Biochemist: A phenylalanine stands out among the alanines and lysines of one helix in our target, a phasin domain-containing protein.

The target reads: MTMALTPDQLLAQRAELDKQIAVSNLPGLKAFKAALASGKVATLADDLAALLPQLASDNTMGTPFQQATALISVVRGVTDMFDREVERVQALADAQTGPAAE

The starting 93-residue minibinder reads: SDKELLEAEKKNLDEAKEKFKVVKEKFDKASEKKKKKNKKAVDLIEKNLKRLEKKFKARPKNLTFNQRISVIISIIEFELIKAVLAILLPILS

Co-folded model of the target and the binder:
């Protein structure tokens, strides 16, 4: 009878499974990145963010300005995060010497 | 469903267009100082609303996965536009 897996060995098995699950999501991640690029959402968010300081000089209202600023910031953060996640998962897929779909 | 997504896109397009119409009317009647200050924002919104409306009109009734994501992205862009219009309206009023 082989020895049971140590806690470290169990964590390593979980990490490998998590990696395989992440790689299996790559087609969906790529579709979302392609939609972001074709929809120009990051460009629009950047263009609006560049205009906000000019609008602020005439506007002391908290809620509409705060809501627009927060939404733009969230959109910019999410778009950057998806770009980085695609790069990370693609690198994981490339490091495996075979198809990611198993 | 695809029908529900396209109806949501249409609703957001109509809301953004209605808000822009009001903002544009106030912009056209605003002082020359306010027009110069806000022209870039109004022009940017108008350009993007025209682009997004053109994309909506070109949507097929049956969407691929990539096209479903594109609808969601357009809805996000409409929300960005509506948020900035909510800022512009009191400035131009």
């Amino acid at each position: 009878m082989t020895m049971a897996l140590t806690p470290d060995q169990l964590l390593a098995q979980r990490a490998e499974l998590d990696k395989q699950i992440a790689v299996s999501n790559l087609p969906g991640l790529k579709a979302f990145k392609a939609a972001l690029a074709s929809g120009k959402v990051a460009t629009l968010a950047d263009d609006l963010a560049a205009l906000l300081p000019q609008l602020a000089s005439d506007n002391t209202m908290g809620t509409p300005f705060q809501q627009a600023t927060a939404l733009i910031s969230v959109v910019r953060g999410v778009t950057d995060m998806f770009d980085r996640e695609v790069e990370r998962v693609q690198a994981l897929a490339d490091a495996q010497t075979g198809p990611a779909a198993e | 469903s695809d029908k529900e997504l396209l109806e949501a896109e249409k609703k957001n397009l109509d809301e953004a267009k209605e808000k822009f119409k009001v903002v544009k009317e106030k912009f056209d009647k605003a002082s020359e100082k306010k027009k110069k200050k806000n022209k870039k924002a109004v022009d940017l919104i108008e350009k993007n609303l025209k682009r997004l409306e053109k994309k909506f009109k070109a949507r097929p009734k049956n969407l691929t996965f990539n096209q479903r994501i594109s609808v969601i992205i357009s809805i996000i862009e409409f929300e960005l536009i509506k948020a900035v219009l909510a800022i512009l309206l009191p400035i131009l009023s």

Structural biologist: Every structure and binding outcome here is a computed estimate, and none is measured. Each round modifies the best design so far, the parent.

Biochemist: The starting binder has no reliable pose, so no contacts to go on. Is predicted binding gained or reduced with isoleucine 73 to phenylalanine and proline 90 to isoleucine, in its third helix?

Structural biologist: Gained, and this becomes the parent. Phe73 meets target Phe32, Ala35, Leu36 and Val41, while Ile90 meets target Pro64. Aromatic packing and a more regular helix may both contribute.

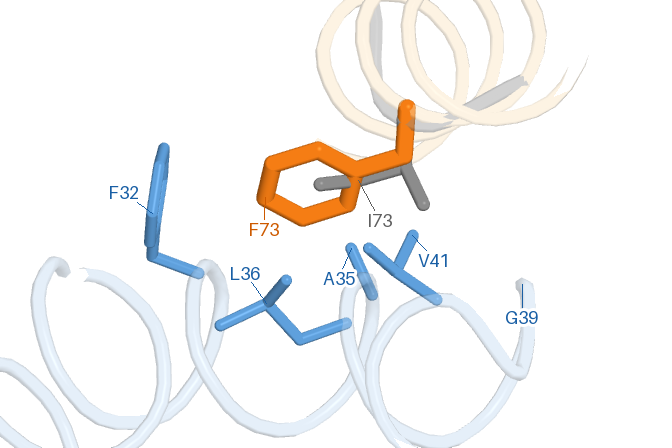
Isoleucine 73 to phenylalanine, old side chain gray and new orange, with target Phe32, Leu36 and Val41 in blue. Here and below, any dashes link polar atoms that lie close in one sampled model; the text follows the consensus of the predictions, so the two can differ.

Biochemist: Next come arginine 51 to glutamine, leucine 80 to tyrosine and isoleucine 81 to phenylalanine. Arg51, in helix two, touches target Lys40; Leu80 touches target Leu44, Ala45, Leu71, Ile72 and Val75; Ile81 shares that Leu44. Should this bind less or more avidly?

Structural biologist: Far less avidly, by prediction, with no dependable pose. Tyrosine may crowd that hydrophobic pocket, though the substitutions are not separated.

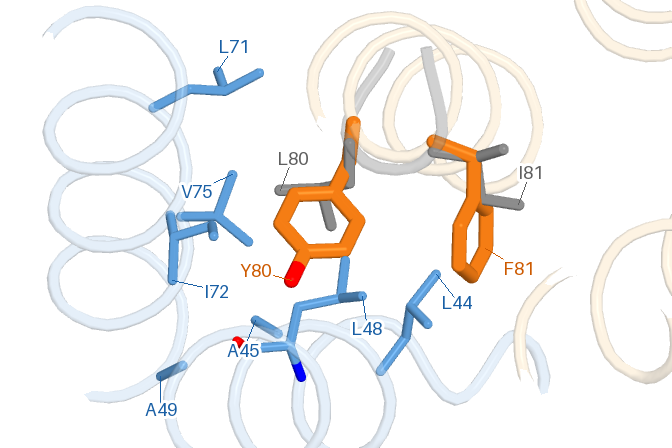
Leucine 80 to tyrosine and isoleucine 81 to phenylalanine, overlaid on the parent's pose, near target Leu44 and Leu48.

Biochemist: Are phenylalanine 73 to tyrosine, leucine 80 to serine and leucine 88 to lysine a gain or a loss? Leu88 only grazes target Leu55.

Structural biologist: A large predicted loss, without a clear placement. All three add polarity, which probably suits this greasy surface poorly.

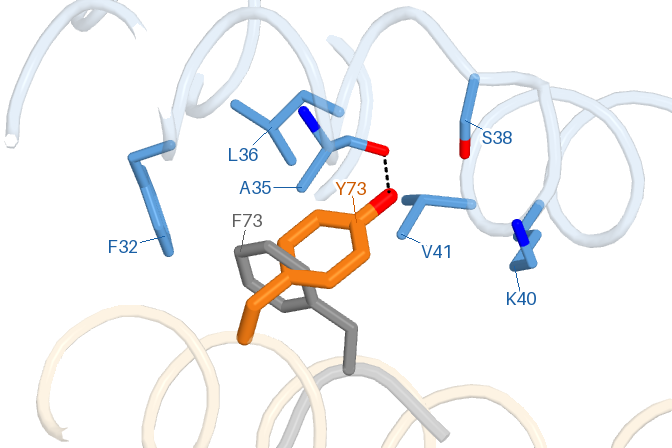
Phenylalanine 73 to tyrosine, beside target Phe32, Leu36 and Val41.

Biochemist: What does leucine 80 to phenylalanine, alone in that pocket, do to affinity?

Structural biologist: It sharply lowers predicted affinity and leaves the pose uncertain. Hydrophobicity is apparently insufficient without the proper shape.

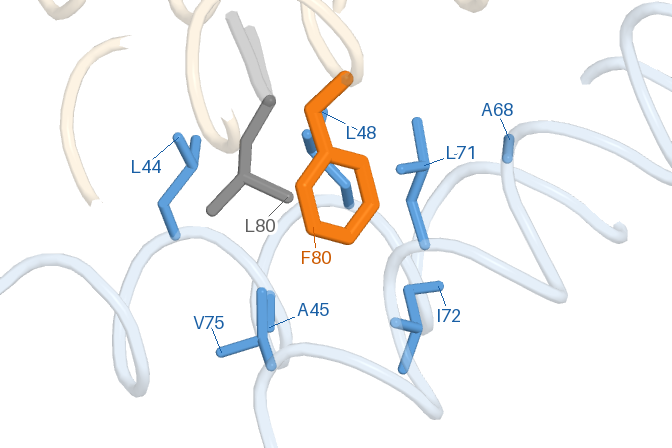
Leucine 80 to phenylalanine, among target Leu44, Leu71 and Ile72.

Biochemist: Is binding gained or reduced with phenylalanine 73 to tyrosine, glutamate 77 to lysine and alanine 83 to serine? Glu77 lies against target Lys40, Val41 and Leu44, and Ala83 against target Ala68.

Structural biologist: Greatly reduced in the prediction, with no trustworthy pose. Lys77 might repel target Lys40, and the hydroxyls may be costly to bury.

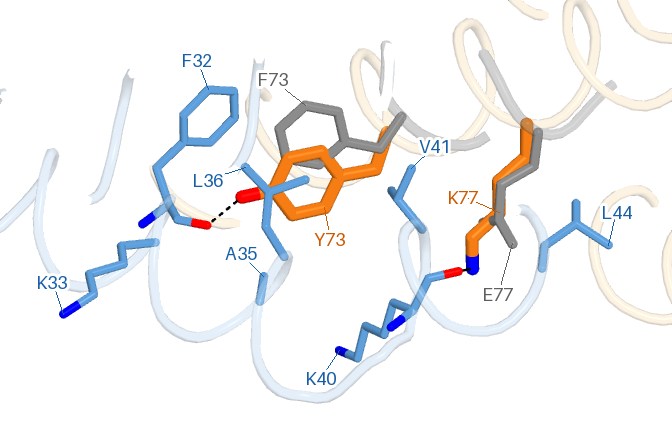
Phenylalanine 73 to tyrosine and glutamate 77 to lysine, near target Phe32 and Lys40.

Biochemist: With only glutamate 77 to phenylalanine, does it bind less or more avidly?

Structural biologist: Less avidly, as modelled. Phe77 keeps target Val41 and Leu44, but both it and binder Arg51 lose target Lys40. Despite some new packing elsewhere, an acid may suit that lysine's neighbourhood better.

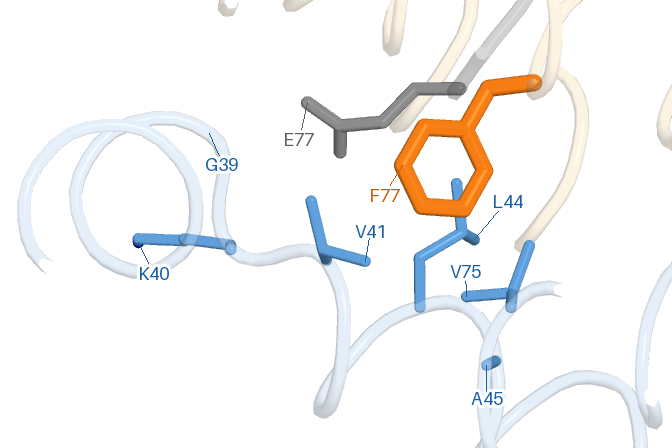
Glutamate 77 to phenylalanine, beside target Lys40, Val41 and Leu44.

Biochemist: Is phenylalanine 73 to valine, at the target's Phe32 patch, a gain or a loss?

Structural biologist: A predicted loss. Val73 retains target Ala35, Leu36 and Val41 but misses Phe32, and probably fills this patch less fully.

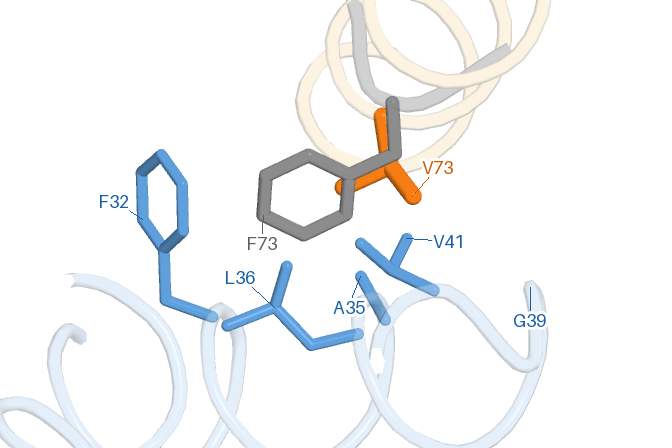
Phenylalanine 73 to valine, facing target Phe32, Ala35 and Leu36.

Biochemist: What does phenylalanine 73 to valine do alongside glutamate 79 to glutamine? Glu79 just brushes target Leu71.

Structural biologist: The pair lowers expected affinity. Val73 touches only target Ala35 and Leu36, and Gln79 remains marginal, apparently offering no compensation.

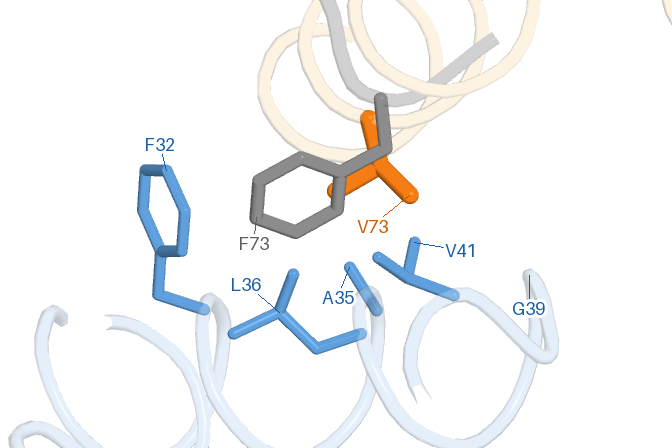
Phenylalanine 73 to valine, with target Ala35, Leu36 and Val41.

Biochemist: Is binding gained or reduced with asparagine 66 to aspartate and valine 84 to arginine? Asn66 skims target Ala31, and Val84 rests on target Leu48.

Structural biologist: Predicted binding falls steeply, and no convincing pose emerges. A long, charged arginine among target leucines is a plausible cause, though the aspartate may contribute.

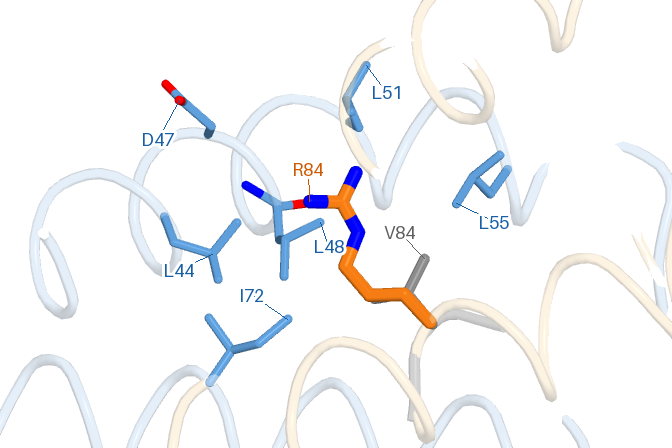
Valine 84 to arginine, overlaid on the parent's pose, near target Leu48 and Leu51.

Biochemist: Take lysine 37 to arginine, leucine 80 to tyrosine and isoleucine 91 to valine. Lys37, in helix two, hydrogen-bonds to target Ser57 and forms a salt bridge with Asp58; Ile91 contacts target Leu55. Less avid or more?

Structural biologist: Much less, by computation, and the placement is unresolved. An aromatic at 80 is again my suspect.

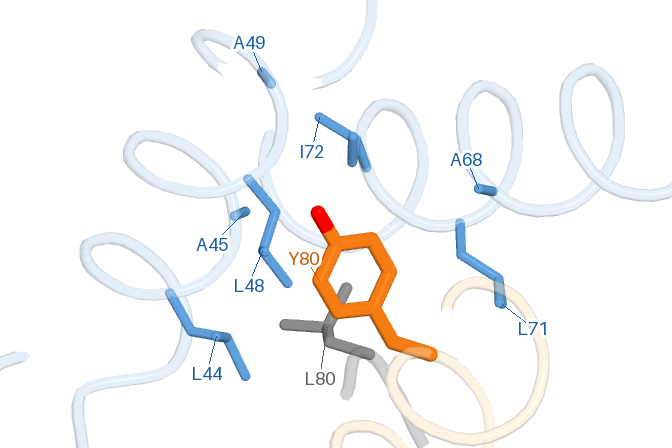
Leucine 80 to tyrosine, among target Leu44, Leu48 and Ile72.

Biochemist: Are lysine 37 to arginine and phenylalanine 73 to leucine, at the sites already described, a gain or a loss?

Structural biologist: Seemingly a wash in the prediction, so the parent stays. Arg37 trades the lysine's partners for a backbone hydrogen bond with target Gln54. Leu73 misses target Phe32, as valine does; its extra bulk over valine, or the arginine, may compensate.

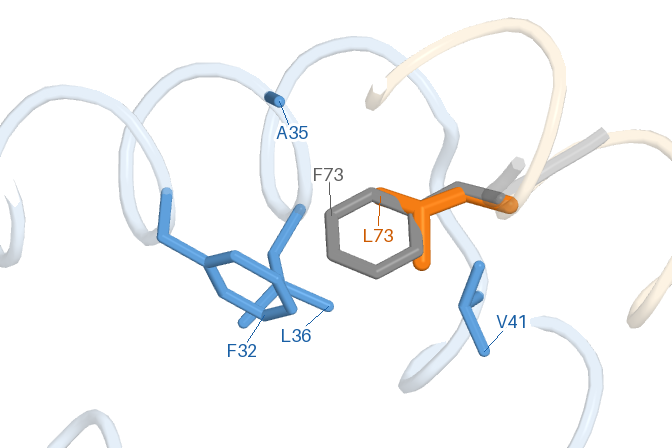
Phenylalanine 73 to leucine, beside target Phe32, Leu36 and Val41.

Biochemist: What do lysine 37 to serine and alanine 83 to phenylalanine do, opposite target Asp58 and Ala68 respectively?

Structural biologist: They lower computed affinity greatly, leaving no credible pose. Serine cannot form the salt bridge, and the ring may not fit against target Ala68.

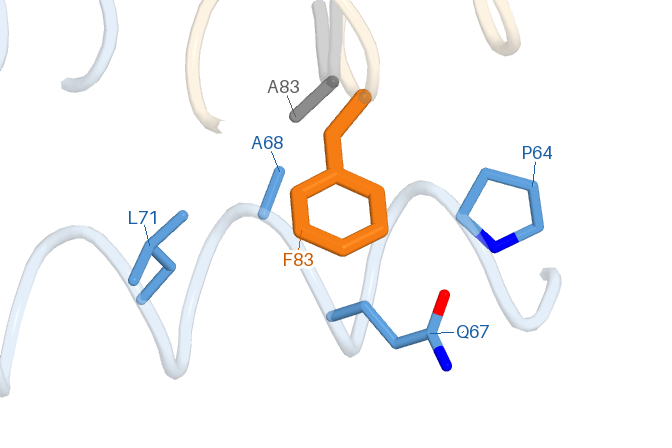
Alanine 83 to phenylalanine, near target Gln67, Ala68 and Leu71.

Biochemist: Is binding gained or reduced with leucine 44 to valine and asparagine 66 to methionine? The binder's own Leu44, in helix two, touches target Asp47, Leu48 and Leu51.

Structural biologist: Neither; it is predicted to be about unchanged, and the parent stands. Val44 keeps only target Leu51, while Met66 settles against target Ala31. Added packing there and elsewhere may offset the loss.

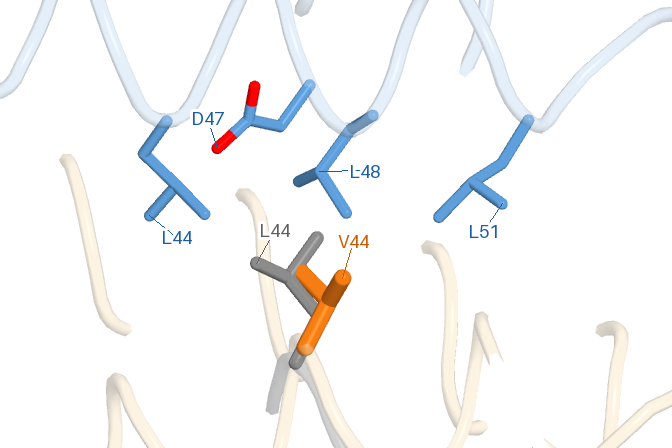
Binder leucine 44 to valine, facing target Asp47, Leu48 and Leu51.

Biochemist: Back in the pocket, does leucine 80 to valine make binding less or more avid?

Structural biologist: Far less, as modelled, with no settled pose. Since phenylalanine also fares badly, the pocket seems to need leucine's particular reach and shape.

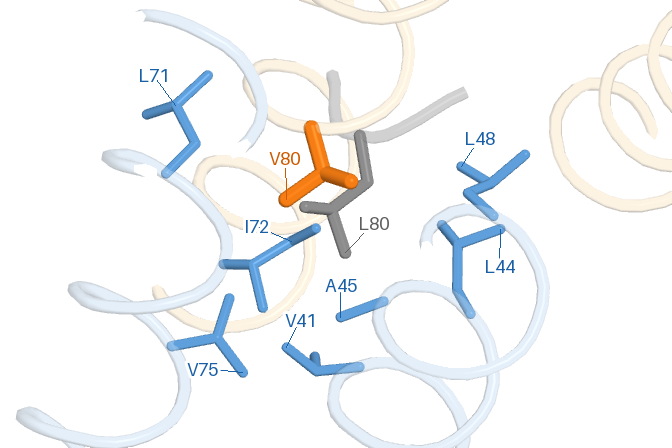
Leucine 80 to valine, among target Leu44, Ile72 and Val75.

Biochemist: Are isoleucine 69 to proline, phenylalanine 73 to valine and glutamate 79 to glutamine a gain or a loss? Ile69, early in helix three, touches target Phe32 and Ala35.

Structural biologist: A predicted gain, and all three carry forward. Pro69 meets target Ala31 and Phe32; binder Phe65, Ile72 and Leu88 pick up target Pro27, Phe32 and Leu55 respectively. The other two substitutions lose without proline, so it makes the difference here. Proline usually disrupts helices, but near this one's start it may adjust the fit.

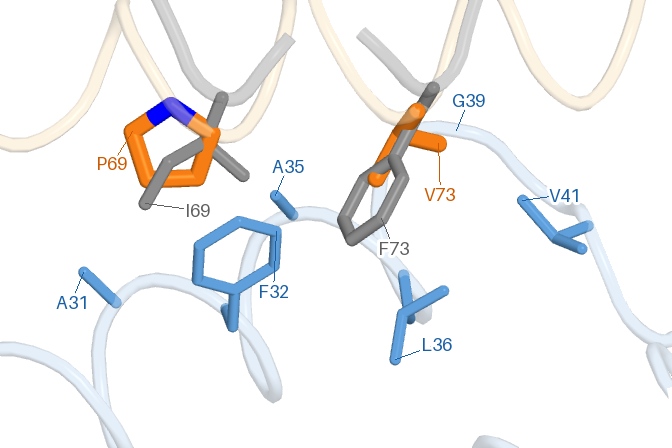
Isoleucine 69 to proline and phenylalanine 73 to valine, near target Ala31, Phe32 and Ala35.

Biochemist: What does asparagine 48 to tryptophan do to affinity? Asn48, in helix two, rests on target Leu44.

Structural biologist: It raises predicted affinity and is kept. Trp48 spans target Leu44 and Lys40, probably covering more nonpolar surface. Binder Arg51 shifts its hydrogen bond from the target backbone at Gly39 to Ser38, though it sits near the like charge of Lys40.

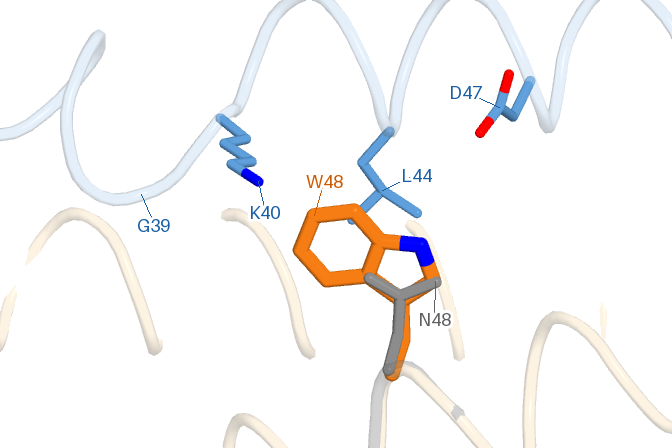
Asparagine 48 to tryptophan, beside target Lys40, Leu44 and Asp47.

Biochemist: Which design is best overall?

Structural biologist: That one, predicted to bind far better than the start. It carries Trp48, Pro69, Val73, Gln79 and Ile90: SDKELLEAEKKNLDEAKEKFKVVKEKFDKASEKKKKKNKKAVDLIEKWLKRLEKKFKARPKNLTFNQRPSVIVSIIEFQLIKAVLAILLIILS

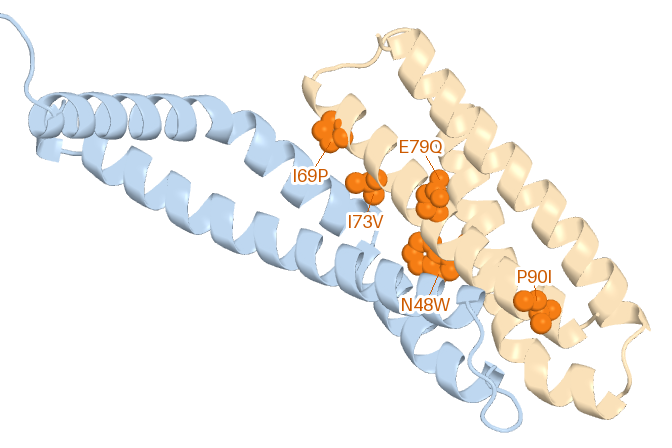
The final complex, target pale blue and binder pale orange, with side chains changed from the start as orange spheres.

Biochemist: What does this target want from a binder?

Structural biologist: The predictions favor a closely fitted hydrophobic face on helix three, centred on Leu80, with Ile76, Ala83 and Val84 around it and Ile87, Ile90 and Ile91 beyond. The target's Phe32 patch takes either a large nonpolar residue at binder position 73, or valine there with Pro69. Glutamate is favored at 77, and helix two contributes Leu44 and a broad ring at 48.

They argue against aromatics or smaller residues at 80. Less certainly, since these changes come in combinations, they also disfavor a hydroxyl at 73, bulk at 83 and positive charge at 77 or 84.